# Mutating a nanobody against thiosulfate sulfurtransferase GlpE

The target was thiosulfate sulfurtransferase GlpE from Eubacteriales.

Target sequence: MSITSLNSNTVKLMIEENQFDLIIDLRTEDNYEKGHLQGAINIPINQIPDKIDFLNSYKDKKILLYCGIGSQSKSACKVLALNGFEYLYSLYKGIKDYKYSLEY

Starting nanobody, numbered sequentially along the chain: QVQLQESGGGLVQPGGSLRLSCAASGSIFSIAIMGWYRQAPGKQRELVAAIMTSGRTNYADSVKGRFTISRDNAKNTVYLQMNSLKPEDTAVYYCTALLLRGGALYWGQGTQVTVSS

Predicted structure:
Amino acid sequence: MSITSLNSNTVKLMIEENQFDLIIDLRTEDNYEKGHLQGAINIPINQIPDKIDFLNSYKDKKILLYCGIGSQSKSACKVLALNGFEYLYSLYKGIKDYKYSLEY
Amino acid sequence: QVQLQESGGGLVQPGGSLRLSCAASGSIFSIAIMGWYRQAPGKQRELVAAIMTSGRTNYADSVKGRFTISRDNAKNTVYLQMNSLKPEDTAVYYCTALLLRGGALYWGQGTQVTVSS
């Protein structure tokens, strides 16, 4: 239903307020281990099709997807929206532009 | 090297209850989303319930209010309490572990649940 591109500050605030039901890091496992958003799980983008049964249970939930620079997460949001996902968010300019503390 | 062993399946009448258990090898509860999938004959498998490392849960719409997922970290065991069972709940139920890193998804061998009068 909706795809919303969020800046770094808004994502930080929404994470602190526990507003996302899922936060998905679409990068490689190696990049995830070098730092990721608080509470993020890692599903590399090439594995998203294999996890669709899991993701389908979150169609009515708030999902933040992010990647390195933002282009892949925006594309992933479009694919999920076509499959009935209702509340999709991406991090504008990806984690490269994220200005706050990361989990390791 | 993750091993998942389900138990607790069986035959039950409509309206009845069953409790499924899944024992996991190793200490995976801090590094995995635990869940239950089911697959009925001739149908695609579906996620029934998931429990995050934080304890937050999610359910398929078809089971909300009837099924409860929980976990016992000391026993490395996840449970699915199934109440008010219906014939359409008949399926093989699989325990799963989705690792937080890298997207690996592990499956148990499955346990049959049959709801029939």

All structures and effects described here came from computational prediction, and none was confirmed by experiment.

## Gly102→Lys

The backbone of Gly102, in the nanobody's CDR3 loop, hydrogen-bonded to the target's Asn42 and Gln47. With lysine here, predicted affinity decreased sharply, and the starting design remained the parent sequence. The candidate could not be placed reliably on the target. Glycine allows backbone angles that other residues resist, and the loop may have needed them to make these bonds.

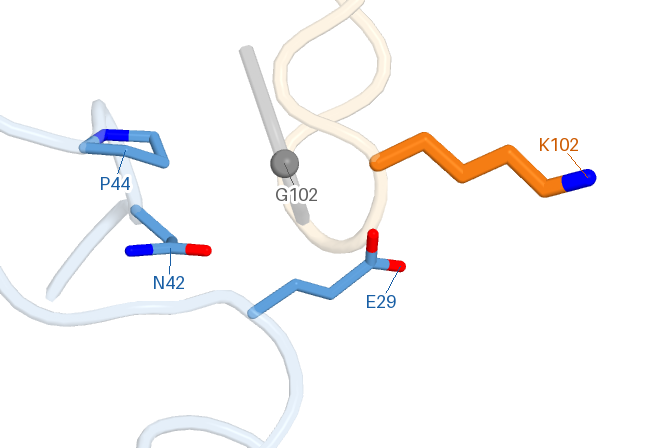
Gly102→Lys overlaid on the parent pose near target Glu29, Asn42 and Pro44, with the old residue gray, the new one orange and the target's residues blue. These views use one predicted model apiece and draw its polar contacts as dashes; the text follows the consensus of the predictions, so the two can differ.

## Gly103→Pro

Next along CDR3, Gly103 made a main-chain hydrogen bond with the backbone of target Asn42, and its backbone also bonded to target Lys51. Proline was computed to be highly unfavorable and was discarded. No dependable binding pose emerged. Proline has no amide hydrogen to donate and restricts the backbone, and either property could have disrupted this pairing.

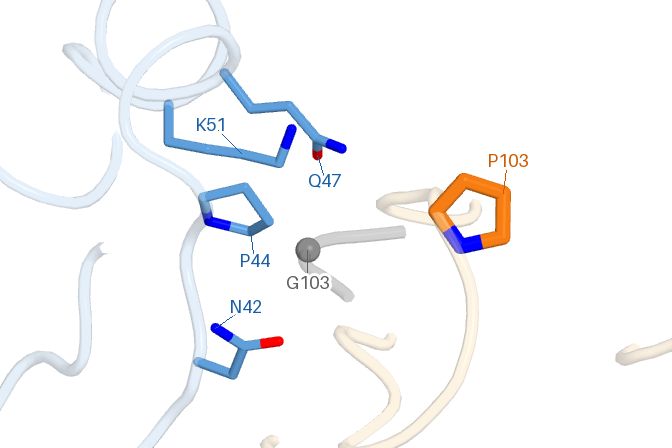
Gly103→Pro overlaid on the parent pose beside target Asn42, Gln47 and Lys51.

## Leu98→Ile and Leu105→Phe

Both CDR3 leucines lay against the target's Lys51, and Leu98 also met its Phe54. The double mutant was predicted to bind far more weakly and was dropped. Its position on the target was uncertain. Both replacements stayed hydrophobic, which suggests that shape mattered, although neither could be blamed individually.

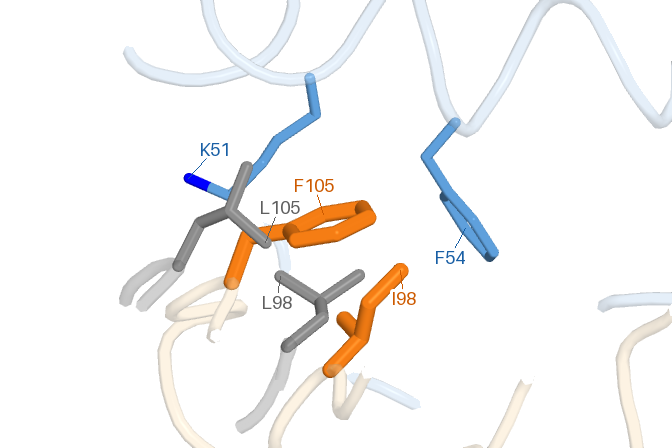
Leu98→Ile and Leu105→Phe with target Lys51 and Phe54.

## Met52→Gln and Leu105→Glu

Met52, in CDR2, rested on the target's Leu22, while Leu105 in CDR3 leaned against its Lys51. Predicted binding improved, and this candidate became the parent sequence.

Gln52 traded the hydrophobic contact for a hydrogen bond to the backbone of target Asp21, and the nanobody's Arg56 now lay against that aspartate too. Glu105 only grazed Lys51, though opposite charges can attract without close contact. Either mutation, or both, could have supplied the gain.

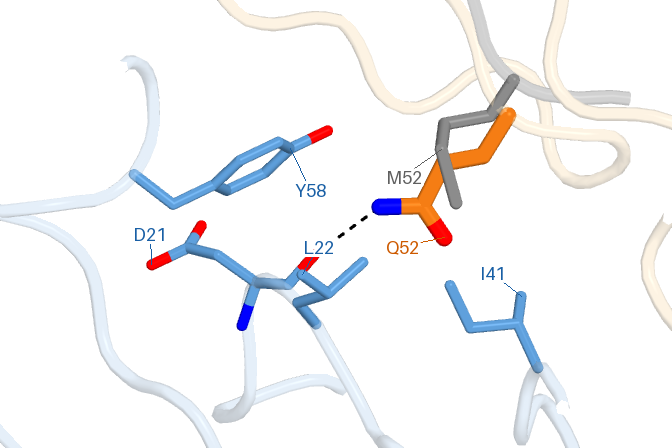
Met52→Gln among target Asp21, Leu22, Ile41 and Tyr58.

## Arg101→Thr

Arg101 of CDR3 lay along the target's helical residues Glu29, Tyr32 and Glu33, forming a salt bridge with Glu33. Computed binding went down steeply with threonine, so arginine stayed. The prediction gave no trustworthy pose. Short and neutral, threonine probably offered neither the reach nor the charge that this acidic patch suited.

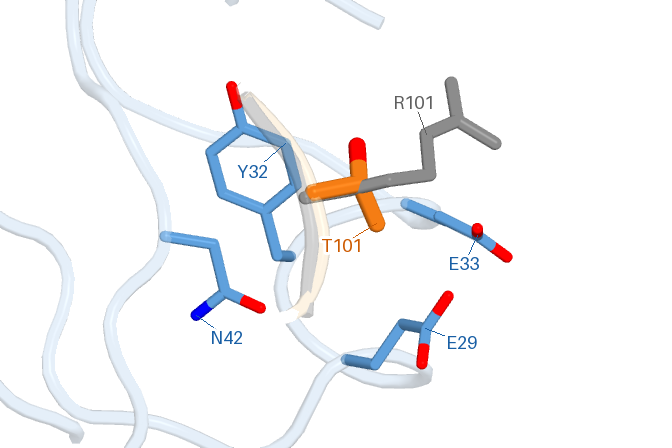
Arg101→Thr near target Glu29, Tyr32 and Glu33.

## Arg56→Leu and Gly103→Arg

In CDR2, Arg56 hydrogen-bonded to the backbone of target Asn18 and lay against Asp21, forming a salt bridge with it. Gly103 made its backbone bonds to target Asn42 and Lys51. Together the mutations greatly reduced predicted binding and were not kept. The complex was poorly defined. Leucine could not replace arginine's polar bonds, and a long side chain at 103 may have crowded the loop, but their effects were not separable.

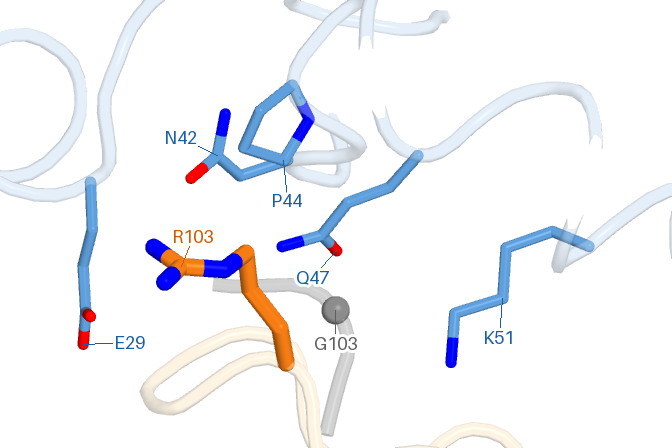
Gly103→Arg near target Asn42, Pro44, Gln47 and Lys51.

## Leu98→Asn

Leu98 sat against the target's Lys51 and Phe54. The asparagine candidate was predicted to bind much more weakly, leaving the parent sequence in place. No reliable pose was found. Asparagine is close to leucine in size but polar, so it was probably a poor partner for an aromatic ring and the hydrocarbon stem of a lysine.

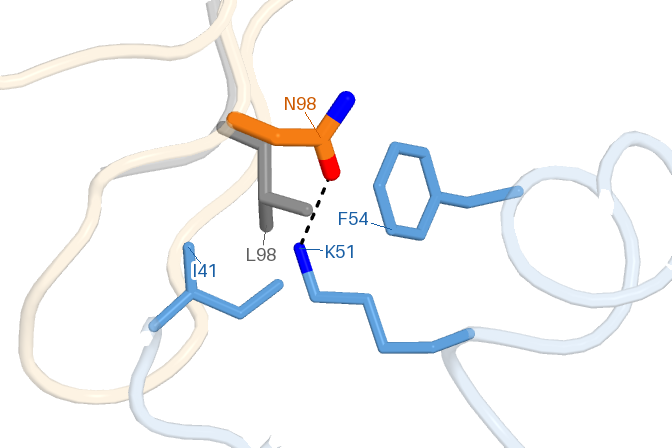
Leu98→Asn with target Ile41, Lys51 and Phe54.

## Leu100→His

Leu100, in CDR3, touched the target's Ile41 and paired backbone to backbone with Asn42, both in a strand. With histidine, predicted affinity increased, and the mutation joined the parent sequence.

His100 preserved both interactions, while the nanobody's Arg56 regained a hydrogen bond to the backbone of target Phe20. The flat, partly polar ring may have fitted this strand edge better, but the contacts at position 100 did not themselves explain the gain.

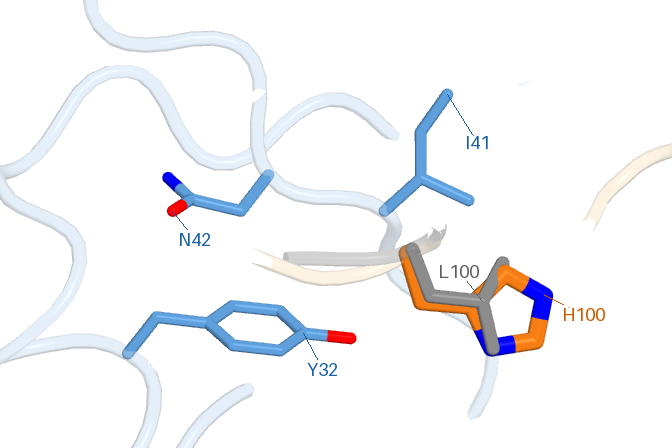
Leu100→His beside target Tyr32, Ile41 and Asn42.

## Leu98→Tyr and Gly102→Ser

Leu98 contacted target Lys51 and Phe54, and the Gly102 backbone bonded to target Asn42 and Gln47. This pair was computed to be strongly unfavorable and was set aside. The nanobody had no well-defined placement. Each mutation added bulk where CDR3 approached the target closely, so either might have displaced the loop.

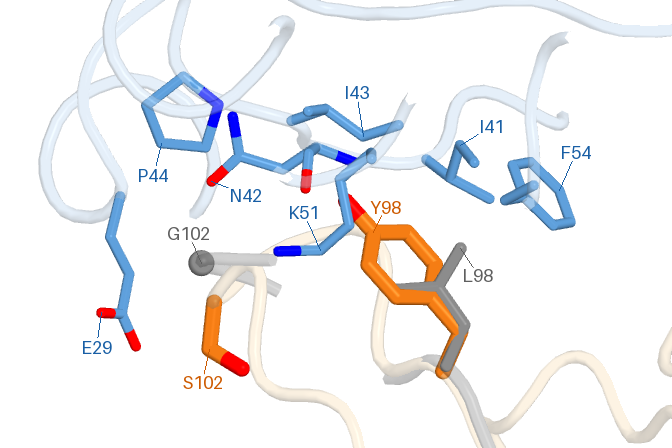
Leu98→Tyr and Gly102→Ser overlaid on the parent pose near target Asn42, Lys51 and Phe54.

## Leu99→Tyr and Gly103→Glu

Leu99 in CDR3 only brushed the target's Asn42, whereas Gly103 bonded through its backbone to both Asn42 and Lys51. Predicted affinity decreased markedly, and neither mutation was retained. The pose was unreliable. Glutamate might seem a natural partner for Lys51, but earlier candidates that replaced Gly103 had also fared badly, making it the likelier cause.

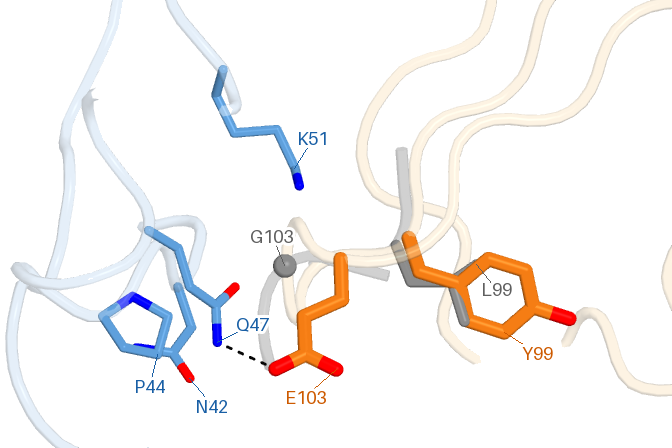
Leu99→Tyr and Gly103→Glu with target Asn42, Gln47 and Lys51.

## Leu99→Phe and Arg101→Tyr

Leu99 had just a glancing contact with target Asn42, while Arg101 stretched across target Glu29, Tyr32 and Glu33. With aromatic residues at both positions, computed binding fell a long way, and the parent sequence stood. No credible complex was obtained. Losing the Glu33 salt bridge could account for this, as with Thr101, although Phe99 may have contributed.

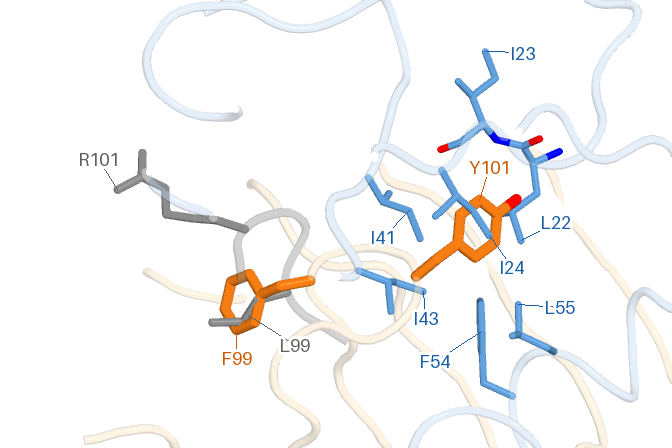
Leu99→Phe and Arg101→Tyr overlaid on the parent pose, with target residues including Leu22, Ile41, Ile43 and Phe54.

## Glu105→Gln

Glu105 in CDR3 made only marginal contact with the target's Lys51. Predicted binding was reduced with glutamine, so glutamate was kept.

Gln105 actually settled against Lys51, while the nanobody's framework residue Leu47 lost contact with target Phe54. Because glutamine has nearly the same shape as glutamate, the result suggested that a negative charge near Lys51 was worth more than closer packing.

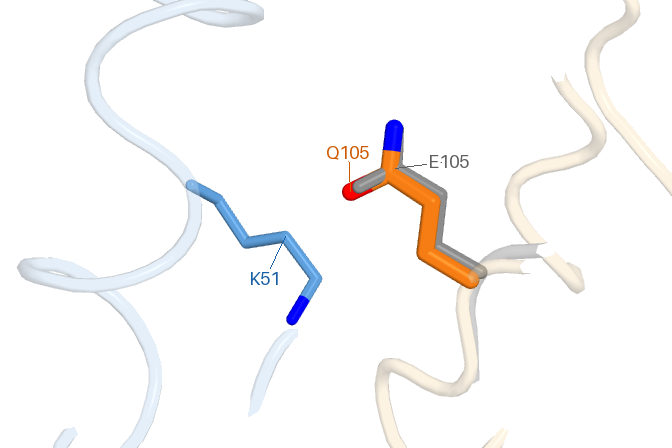
Glu105→Gln beside target Lys51.

## Asn58→Ala and Leu99→Tyr

Asn58, in CDR2, hydrogen-bonded to the side chain and backbone of target Ser57 and rested against target Tyr58. Leu99 skimmed target Asn42. This candidate was predicted to bind more weakly and was not carried forward.

Ala58 touched Ser57 and Tyr58 without the hydrogen bonds, and Tyr99 still hardly reached Asn42. The nanobody's Arg56 also lost its bond to target Phe20. In the framework, Leu47 gained a backbone bond to target Ser57, and Lys64 exchanged a like-charge neighbor, target Lys61, for a salt bridge with target Asp60. The lost bonds plausibly outweighed these gains, though Tyr99 could share the blame.

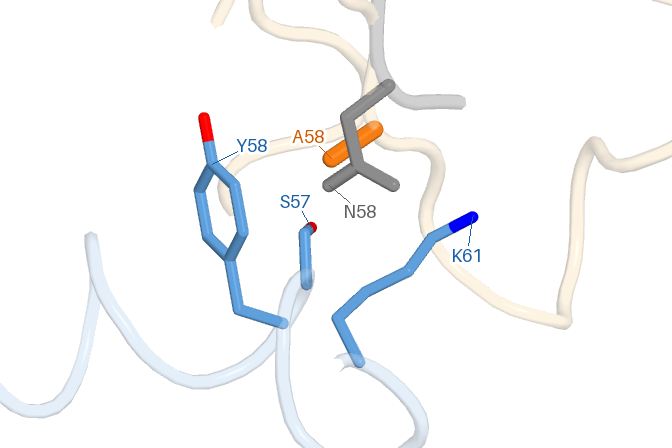
Asn58→Ala near target Ser57, Tyr58 and Lys61.

## Leu98→Phe

Leu98 was nestled against target Lys51 and Phe54. Phenylalanine was computed to be very unfavorable, and leucine remained.

Phe98 kept those contacts and reached target Ile41 and Ile43 as well. However, the nanobody's framework Tyr37 lost its contact with target Asp53 and its bond to the Phe54 backbone, and Leu47 also left Phe54. The larger ring appeared to gain local packing by prying the framework away from the target's helix.

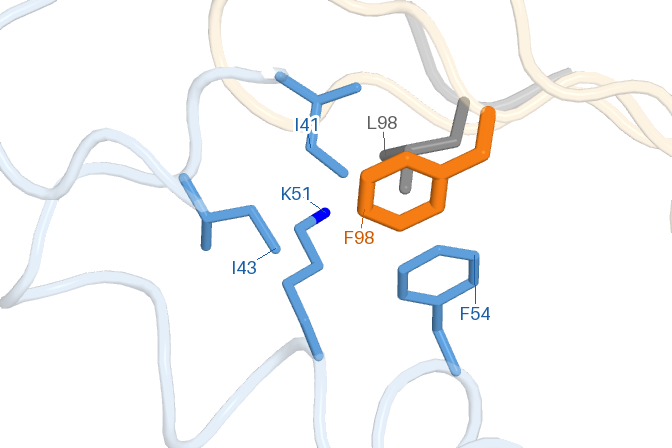
Leu98→Phe among target Ile41, Ile43, Lys51 and Phe54.

## Ile33→Ala and Leu98→Thr

Ile33, in CDR1, touched the target's Ile41 and Phe54, and Leu98 touched Phe54 and Lys51. Computed binding went down drastically, and both original residues stayed. The candidate's placement was uncertain. Shrinking both side chains probably left the hydrophobic surface around Phe54 poorly covered, though their separate effects were unknown.

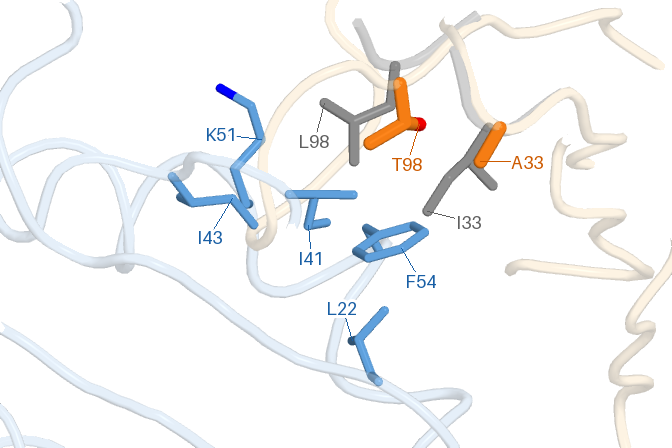
Ile33→Ala and Leu98→Thr overlaid on the parent pose near target Ile41, Lys51 and Phe54.

## Gly103→Lys

The Gly103 backbone linked CDR3 to the target's Asn42 and Lys51. With lysine, the nanobody was predicted to bind far more weakly, so the parent sequence was unchanged.

Lys103 kept the backbone bond to Lys51 and touched target Gln47, but no longer paired with Asn42. Its neighbors suffered too: Gly102 lost its bonds to Asn42 and Gln47, and Arg101 lost contact with target Tyr32. Making room for a side chain apparently shifted this whole stretch, consistent with the other Gly103 replacements.

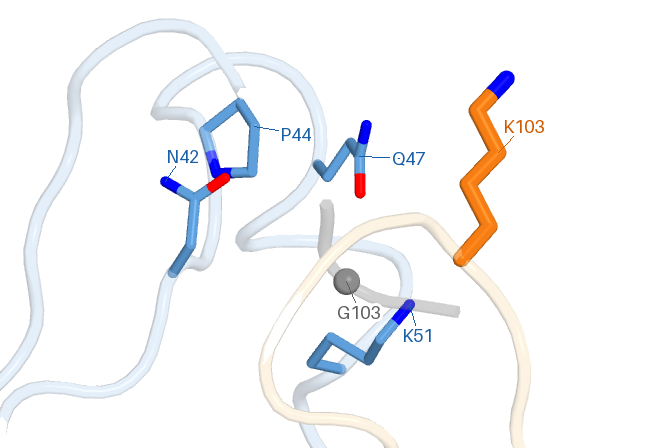
Gly103→Lys with target Asn42, Pro44, Gln47 and Lys51.

## Leu99→His

Leu99 made only a slight contact with the target's Asn42. Histidine greatly reduced predicted binding and was rejected.

His99 had no consistent contact with the target. Elsewhere, the nanobody's Ile33, Leu47 and Arg56 lost their respective contacts with target Ile41, Phe54 and Phe20. Its Ala32 now touched Ile41, its Tyr37 bonded to the Asp53 backbone, and its Asn58 lay against Ser57. Such scattered changes suggested that Leu99 mattered indirectly, perhaps by supporting the shape of CDR3.

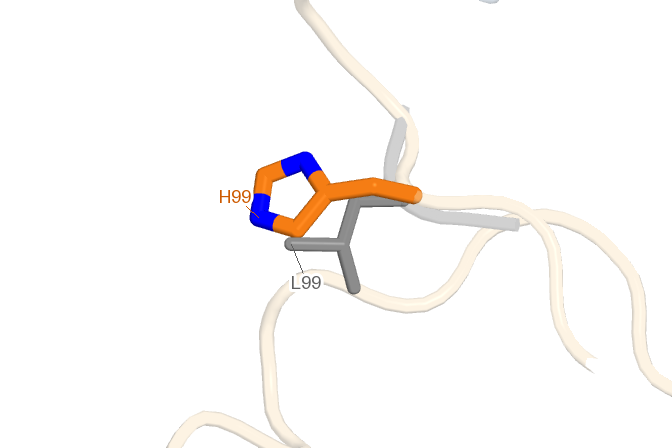
Leu99→His, with no target residue close enough to be drawn.

## Asn58→Tyr

The nanobody's Asn58 bonded to both the side chain and backbone of target Ser57, alongside target Tyr58. Predicted affinity decreased substantially with tyrosine, and asparagine was retained.

The new tyrosine touched both target residues and bonded to the Ser57 backbone, but the bond to the serine side chain was gone. The nanobody's Tyr37 also lost contact with target Asp53. Taken with the alanine candidate, this pointed to a need for a compact polar group able to engage Ser57 fully.

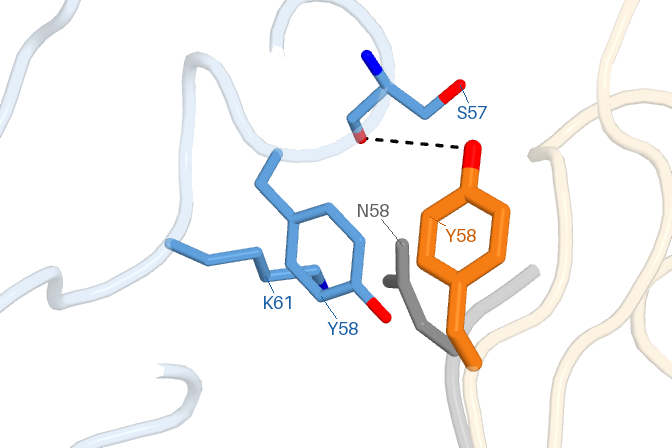
Asn58→Tyr beside target Ser57, Tyr58 and Lys61.

## Arg56→Tyr

Arg56 reached into a target loop, bonding to the backbones of Asn18 and Phe20 and forming a salt bridge with Asp21. Computed binding dropped heavily with tyrosine, and the mutation was not adopted.

Tyr56 lay against Asp21 and hydrogen-bonded to it, but the salt bridge and backbone bonds disappeared. A neutral hydroxyl probably could not replace a charged group that donates hydrogen bonds in several directions.

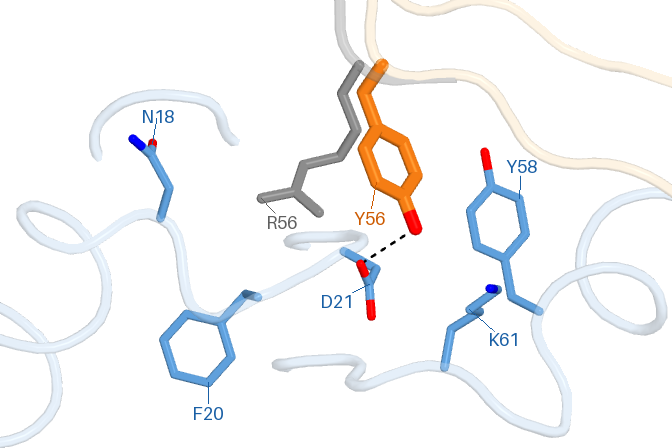
Arg56→Tyr near target Asn18, Phe20 and Asp21.

## The final design

The best design carried Met52→Gln, Leu105→Glu and Leu100→His. It was predicted to bind far more tightly than the starting nanobody, with a confidently modelled interface.

Final sequence: QVQLQESGGGLVQPGGSLRLSCAASGSIFSIAIMGWYRQAPGKQRELVAAIQTSGRTNYADSVKGRFTISRDNAKNTVYLQMNSLKPEDTAVYYCTALLHRGGAEYWGQGTQVTVSS

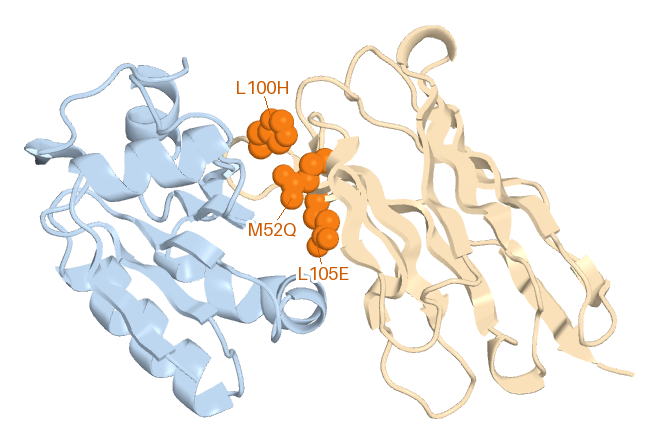
The final complex, with the target pale blue, the nanobody pale orange and the side chains that differ from the start shown as orange spheres.

## What the predictions favor against GlpE

The predictions favor a CDR3 whose backbone lies close to the target's Asn42, Gln47 and Lys51. That calls for glycine at nanobody positions 102 and 103, preceded by histidine at 100 against target Ile41 and leucine at 99 as a likely support for the loop.

Around target Phe54, they favor medium-sized aliphatic side chains. Leu98 outperformed both a polar and an aromatic replacement, and it shared this surface with the nanobody's Ile33. Framework residues Tyr37, Arg45 and Leu47 engaged the target's Asp53, Phe54 and Ser57; they were never mutated, but loss of Tyr37 or Leu47 contacts accompanied several predicted declines.

At the polar sites, the favored arrangement is Arg101 facing target Glu33, Arg56 facing target Asp21, Glu105 near target Lys51, and Asn58 bonding to target Ser57. Gln52 added a bond to the Asp21 backbone, though its benefit was never isolated.

The changes to avoid, by these predictions, are replacing either CDR3 glycine, removing the charge at 56, 101 or 105, putting histidine at 99, and adding bulk at 58 or 98, where extra packing came at the expense of existing contacts.